Client: The target is a DUF1499 domain-containing protein from Marinicauda: MTDRPFPLDFSSFTPDPKPRTWLVLPSDFEADAEPDETSSWFEADPQTVLEAFIGAGLDDKRTQLVRRDGLQAELMQKSAIFGFRDYITVEAVSSGAGSQLAVYSRAMVGHWDMNVNKKRVRAWLDETVSRIGAQALGSAK

The starting nanobody, numbered sequentially, is: QVQLQESGGGLVQPGGSLRLSCAASGSISSFFSMGWYRQPPGKQREWVATIGRSGRTGYADSVKGRFAISRDNAKNTVYLQMNDLKPEDTAVYYCNAIQPGGSSWGQGTQVTVSS

The two are predicted to dock like this:
Amino acid sequence: MTDRPFPLDFSSFTPDPKPRTWLVLPSDFEADAEPDETSSWFEADPQTVLEAFIGAGLDDKRTQLVRRDGLQAELMQKSAIFGFRDYITVEAVSSGAGSQLAVYSRAMVGHWDMNVNKKRVRAWLDETVSRIGAQALGSAK
Amino acid sequence: QVQLQESGGGLVQPGGSLRLSCAASGSISSFFSMGWYRQPPGKQREWVATIGRSGRTGYADSVKGRFAISRDNAKNTVYLQMNDLKPEDTAVYYCNAIQPGGSSWGQGTQVTVSS
């Protein structure tokens, strides 16, 4: 399958079972998939948080914003030598007076990504926290 | 707290062009990203374009190929060049910036595309 669904339905999609992905979901988010990590709670509206995450991605190496619809966006990062494409889908979700993020990052080729997708998502989320400020994981306000 | 001021809106016929400007009250070199949003009549505000600190850009599908976002750090200004304008581009256009501590928004500039 060469097409990627967009927007991605984070509540019902099935992640690639190969160990080349990383999935973050908001706390108390009803989803078929089990997340690898729960999102921090951001004290800002969903649009602001989404923009901060997109900006974090755009400032990373070899990364492009490839599409966006409403509060969901998709970025692509190429590997340095062979140009393999990883895709990162993010959606900002209202959570009380603030927001949380759903993020699905995955390699399109290979079996194991050497934790590249995990490291990327953590780096971009840490940068989003630095740009916006956030409360500890698992607290919805 | 930085202030953003949009300008360059107006009335234009279909197929025409406009360039919007967003002047910042402080240095934009420290901003993490800047972007343009628009609010069509009776609709929610929607994303148009983003430029990151690295200069990389992204566009909504509805404007890709017709609009170009750019920035001039020396002038503390971000631009939106809008070409081949269509009636559905009619909206109030807002500038947005992400900086330490959150986001800033301009007050908006009206763009009307009509015969």
């Amino acid at each position: 399958m060469t097409d990627r669904p967009f927007p991605l339905d984070f509540s019902s999609f099935t992640p690639d079972p190969k160990p080349r992905t990383w999935l973050v979901l908001p706390s108390d988010f009803e989803a078929d998939a089990e997340p690898d990590e729960t999102s921090s709670w951001f004290e800002a509206d969903p649009q602001t948080v989404l923009e901060a995450f997109i900006g974090a991605g755009l400032d990373d190496k070899r990364t492009q914003l490839v599409r966006r619809d409403g509060l969901q966006a998709e970025l692509m990062q190429k590997s340095a030598i062979f140009g393999f494409r990883d895709y990162i889908t993010v959606e900002a979700v209202s959570s009380g007076a603030g927001s949380q993020l759903a993020v699905y990052s995955r390699a399109m080729v290979g079996h194991w990504d050497m934790n590249v997708n995990k490291k990327r998502v953590r780096a971009w989320l840490d940068e989003t926290v630095s740009r916006i400020g956030a409360q500890a994981l698992g607290s919805a306000k | 707290q930085v202030q953003l001021q949009e300008s360059g809106g107006g009335l234009v016929q279909p197929g025409g062009s406009l360039r919007l400007s967003c002047a910042a009250s402080g240095s934009i070199s420290s901003f993490f990203s800047m972007g343009w949003y628009r609010q069509p009549p009776g609709k929610q505000r929607e994303w148009v374009a983003t430029i990151g600190r690295s200069g990389r850009t992204g566009y909504a599908d509805s404007v890709k190929g017709r609009f170009a976002i750019s920035r001039d750090n020396a002038k503390n200004t971000v631009y939106l060049q809008m070409n081949d304008l269509k009636p559905e581009d009619t909206a109030v256009y807002y500038c947005n910036a992400i900086q330490p501590g959150g986001s800033s928004w301009g007050q908006g500039t009206q763009v009307t595309v009509s015969s």

Consultant: All structures and binding effects here are computed predictions, not measurements.

Client: What is the expected binding outcome of F32Q in the nanobody?

Consultant: Likely much impaired. In CDR1, F32 rests against target R131, while glutamine yields no reliable pose. That suggests the aromatic face matters.

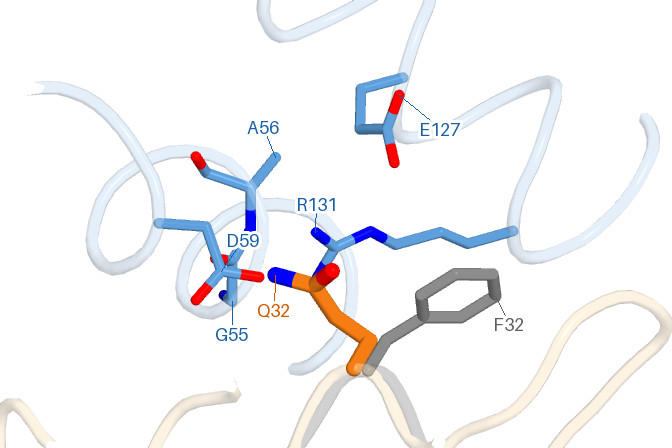
F32Q near target E127 and R131, with the old side chain gray, the new one orange and target residues blue. In every panel, a dashed line is a polar contact in that particular model; the text counts only contacts that most of the models share.

Client: Will the target be bound less tightly after F32Y?

Consultant: Yes, less tightly, by prediction. Tyrosine keeps the ring but also leaves the pose uncertain. Perhaps its hydroxyl fits poorly near target R131.

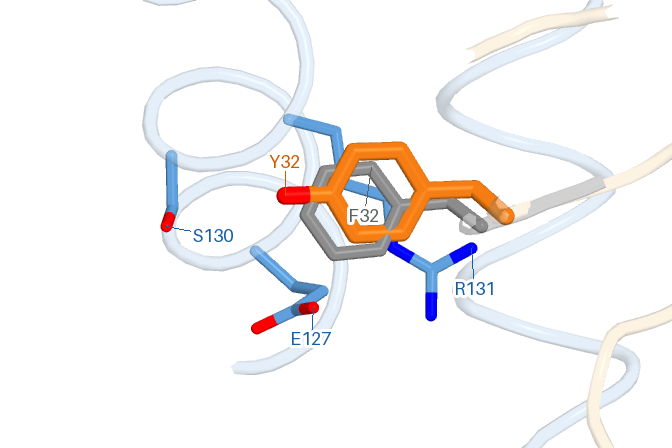
F32Y with target E127, S130 and R131.

Client: Is binding enhanced by N96D in CDR3?

Consultant: No, predicted binding is greatly diminished, with no dependable pose. N96 only grazes target E51, but aspartate would put a negative charge beside that acid, plausibly repelling it.

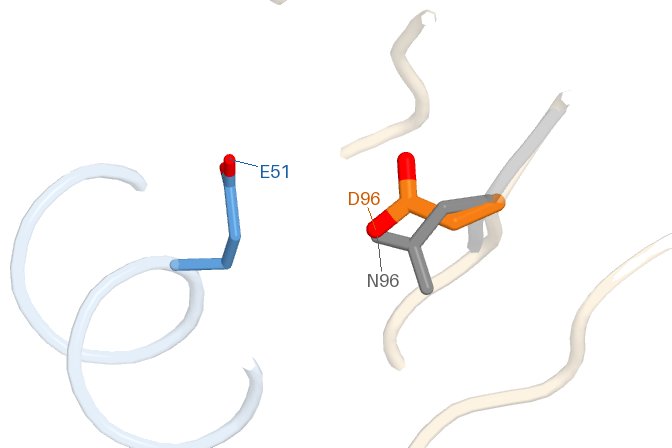
N96D beside target E51.

Client: What is expected of R56N in CDR2?

Consultant: Binding is likely much improved, and this becomes the parent. Arginine hydrogen-bonds to the backbone of target L58 and D60. Asparagine keeps those bonds, adds the T63 backbone and packs against L58 and T63. The pose shifts: binder T57 pairs backbone to backbone with target L65, and binder T50 and F32 meet target L65 and A52 respectively. Binder Y37 loses some packing and S103 its bond to target T48. The short amide seems to let CDR2 settle against the target strand.

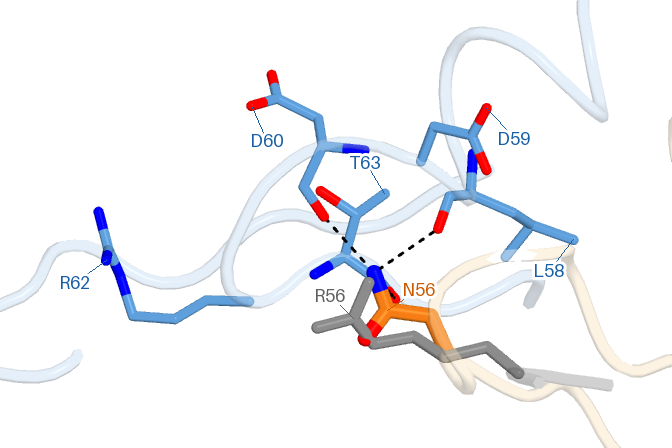
R56N with target L58, D60 and T63.

Client: Does S103L in CDR3 loosen binding?

Consultant: No, the prediction is tighter binding, so it joins the parent. Serine has no stable contact by now, whereas leucine lies against Q47, T48 and E51 on the target helix, probably covering their nonpolar portions. Binder I98 gains packing on target A52, though F32 loses it and binder R53 gives up a salt bridge to target E127.

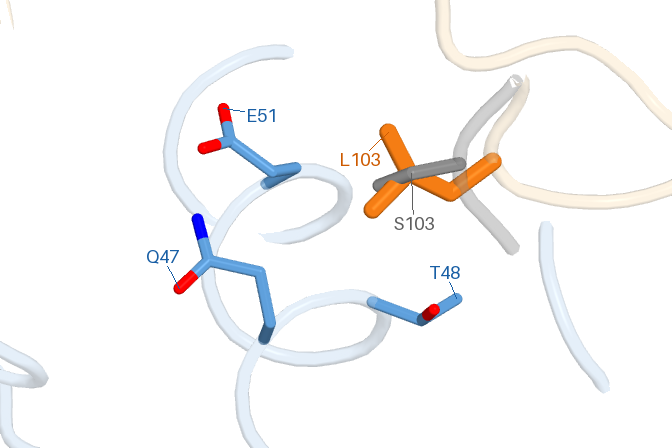
S103L with target Q47, T48 and E51.

Client: Does G52A in CDR2 enhance binding?

Consultant: No, it is predicted to be essentially unaltered, and the parent stays. Glycine skims target L58 and D59. Alanine packs on L58 and binder S54 gains contact with D59, but binder N56 loses its bonds to target D60 and T63, and T50 its packing on target L65. The gains and losses appear to cancel.

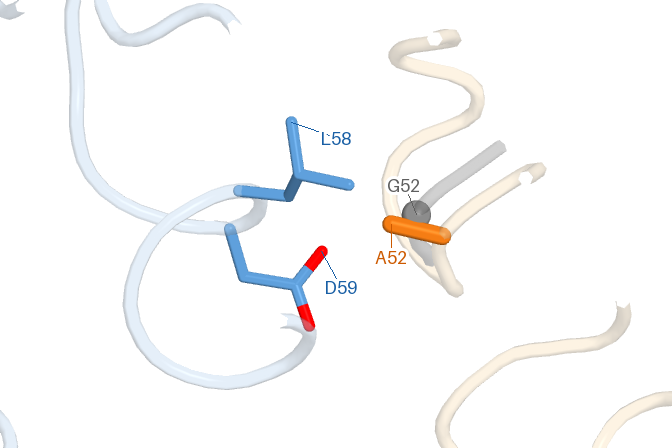
G52A with target L58 and D59.

Client: How should I98E in CDR3 compare with the parent?

Consultant: Binding is likely impaired. Isoleucine packs against target T48, E51 and A52. Glutamate drops T48 but bonds to the A52 backbone and forms a salt bridge with target R131, while binder L103 loses target Q47. Placing an acid against E51 may cost more than the bridge repays.

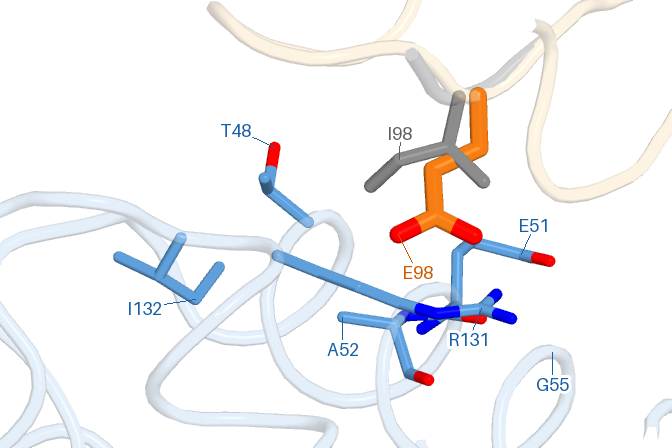
I98E with target T48, E51, A52 and R131.

Client: Will the target be held less tightly after L103D?

Consultant: Yes, less tightly in the model. Leucine's packing on target Q47, T48 and E51 disappears, and aspartate finds no lasting partner. It is probably too short and polar, and shares E51's charge.

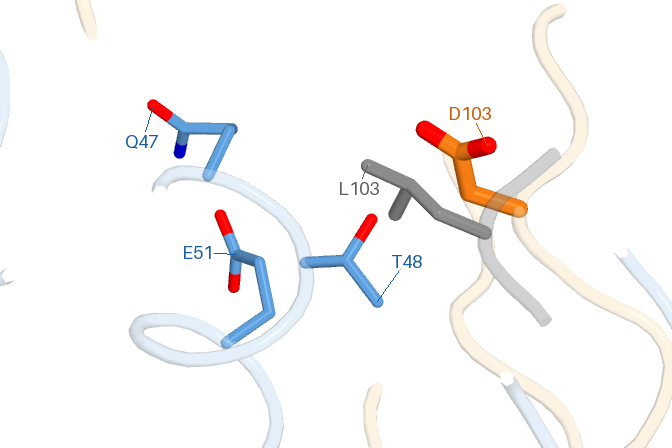
L103D with target Q47, T48 and E51.

Client: Is binding enhanced by R53K in CDR2?

Consultant: No, computed binding is essentially unaltered, so arginine stays. Lysine keeps the backbone hydrogen bond to target D59, but loses both the salt bridge to it and the close approach to the like-charged target R131. Those effects may offset each other.

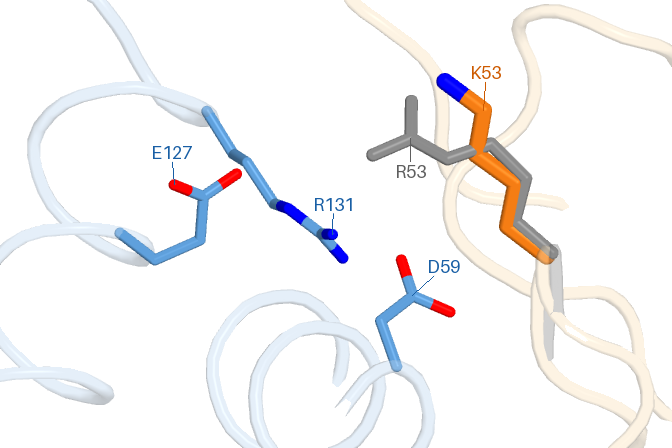
R53K with target D59, E127 and R131.

Client: What is the outlook for S33L+G52R?

Consultant: Binding is likely severely impaired, with no credible pose. Binder S33 in CDR1 lightly touches target E51 and G55, and binder G52 sits by target L58 and D59. Larger side chains may crowd these spots, but neither mutation can be blamed separately.

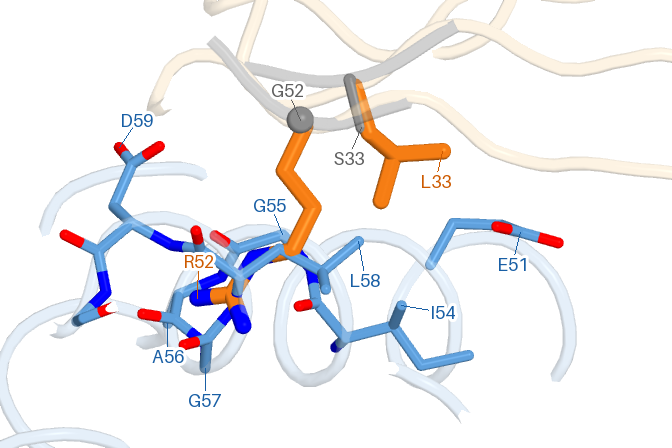
S33L+G52R with target E51, G55, L58 and D59.

Client: Will S54G+N56S in CDR2 weaken binding?

Consultant: Yes, weaker binding is predicted. Binder S54 hydrogen-bonds with target L58 and D59, whereas glycine merely brushes D59. Serine at 56 retains target L58 but misses D60 and T63, which asparagine reaches. Either loss could be responsible.

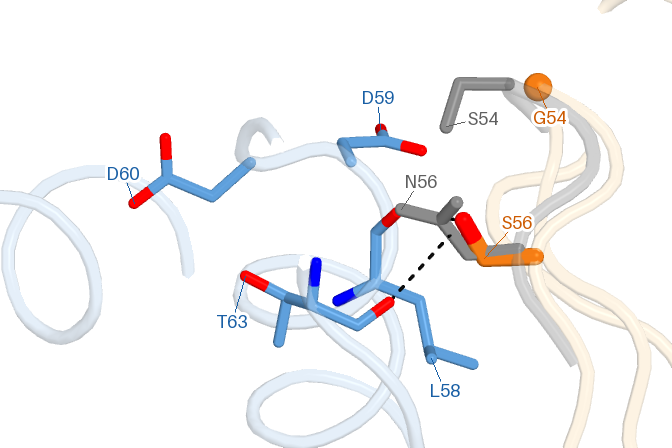
S54G+N56S with target L58, D59, D60 and T63.

Client: Does G58S+L103K enhance binding?

Consultant: No, it is expected to be sharply diminished, and no pose is trustworthy. Binder G58 in CDR2 just reaches target L65, so serine may crowd it, while lysine replaces the leucine covering target Q47, T48 and E51. Their individual effects are unresolved.

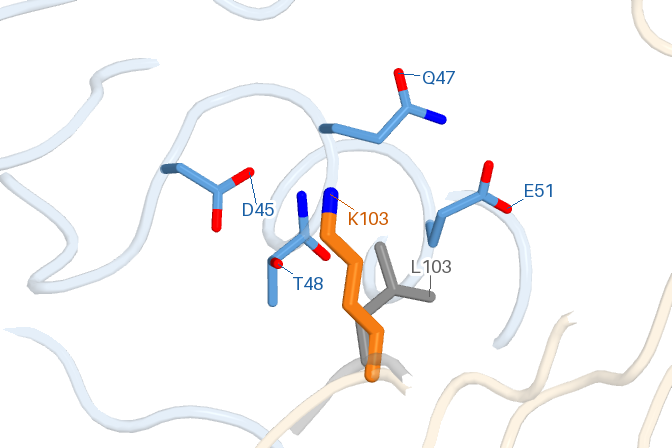
L103K with target Q47, T48 and E51.

Client: What is the forecast for S33A+G58K?

Consultant: Binding is likely much impaired, again without a convincing pose. Alanine removes a hydroxyl near target E51, and lysine adds bulk beside target L65. Both pairs that replace binder G58 fare badly, which hints at limited room without proving it.

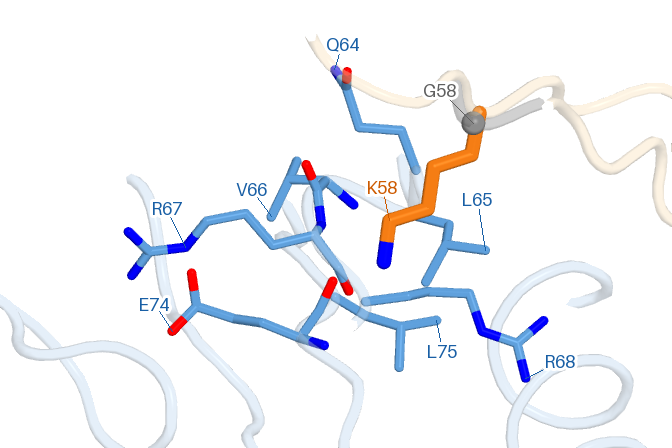
G58K with target L65, R67 and R68.

Client: Will the target be bound less tightly after R53P+I98L?

Consultant: No, more tightly by prediction, making this the parent. Proline packs against target D59 in place of arginine's hydrogen bond and salt bridge, and removes the positive charge near target R131. Leucine keeps target E51 and A52 but not T48. Binder S54 loses a backbone bond to D59, while binder F32 gains target A52, G55 and A56. That better seating may explain the gain, though neither mutation earns the credit alone.

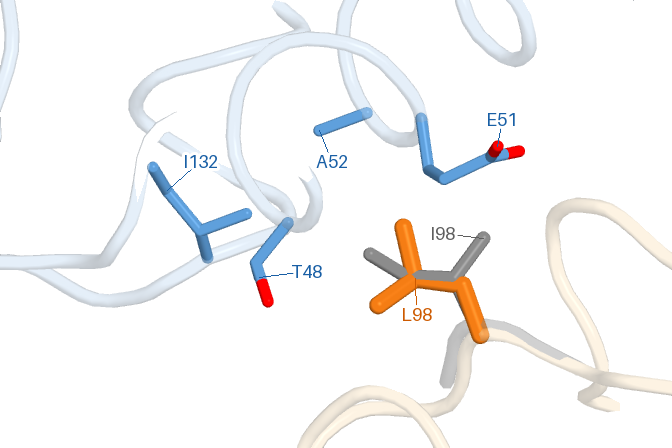
I98L with target T48, E51 and A52.

Client: Is binding enhanced by G52A on this parent?

Consultant: No, predicted binding is greatly diminished. Alanine again packs on target L58, which glycine scarcely touches, and binder S54 gains contact with target D59. But binder F32 loses target A52, G55 and A56. The methyl group seems to disrupt packing that the earlier parent lacks, which could be why it is tolerated only there.

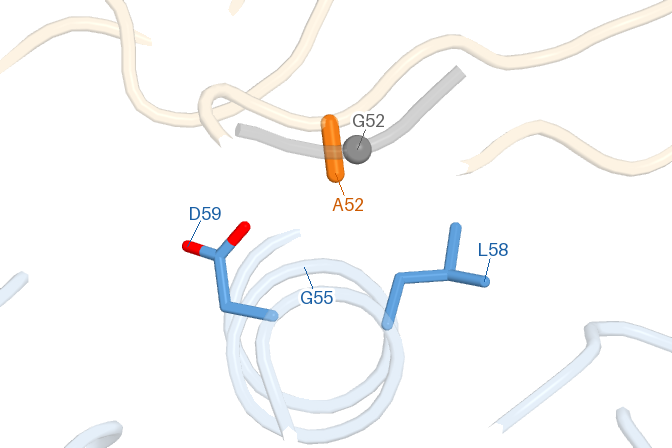
G52A with target G55, L58 and D59.

Client: Which design comes out best overall?

Consultant: The one carrying R53P+R56N+I98L+S103L, with a confidently modelled interface and far better predicted binding than the start: QVQLQESGGGLVQPGGSLRLSCAASGSISSFFSMGWYRQPPGKQREWVATIGPSGNTGYADSVKGRFAISRDNAKNTVYLQMNDLKPEDTAVYYCNALQPGGLSWGQGTQVTVSS

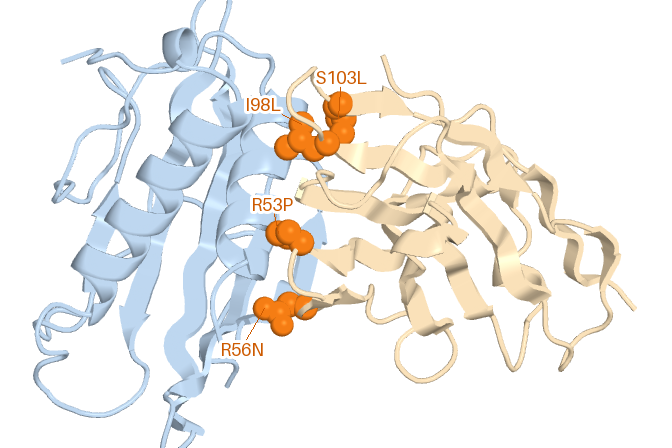
The final complex, with the target pale blue, the binder pale orange and the mutated side chains as orange spheres.

Client: What does this target want from a binder?

Consultant: The predictions favor nonpolar cover for its helices: phenylalanine at binder 32 against target A52, G55, A56, E127 and R131, and aliphatic side chains such as leucine at 98 and 103 along target Q47, E51 and A52. In CDR2 they favor asparagine at 56, bonding to the backbone of target L58, D60 and T63, with binder T57 pairing with target L65. Binder 53 needs no salt bridge, and proline suits it alongside L98.

Binder S33 and Y37 hydrogen-bond to target E51, and binder W47 and T50 pack on target L65, though no round tests these residues individually. The predictions argue against acids at binder 96, 98 and 103, all near target E51, and against glutamine or tyrosine at 32. They favor keeping glycine at binder 52 and, less certainly, at 58.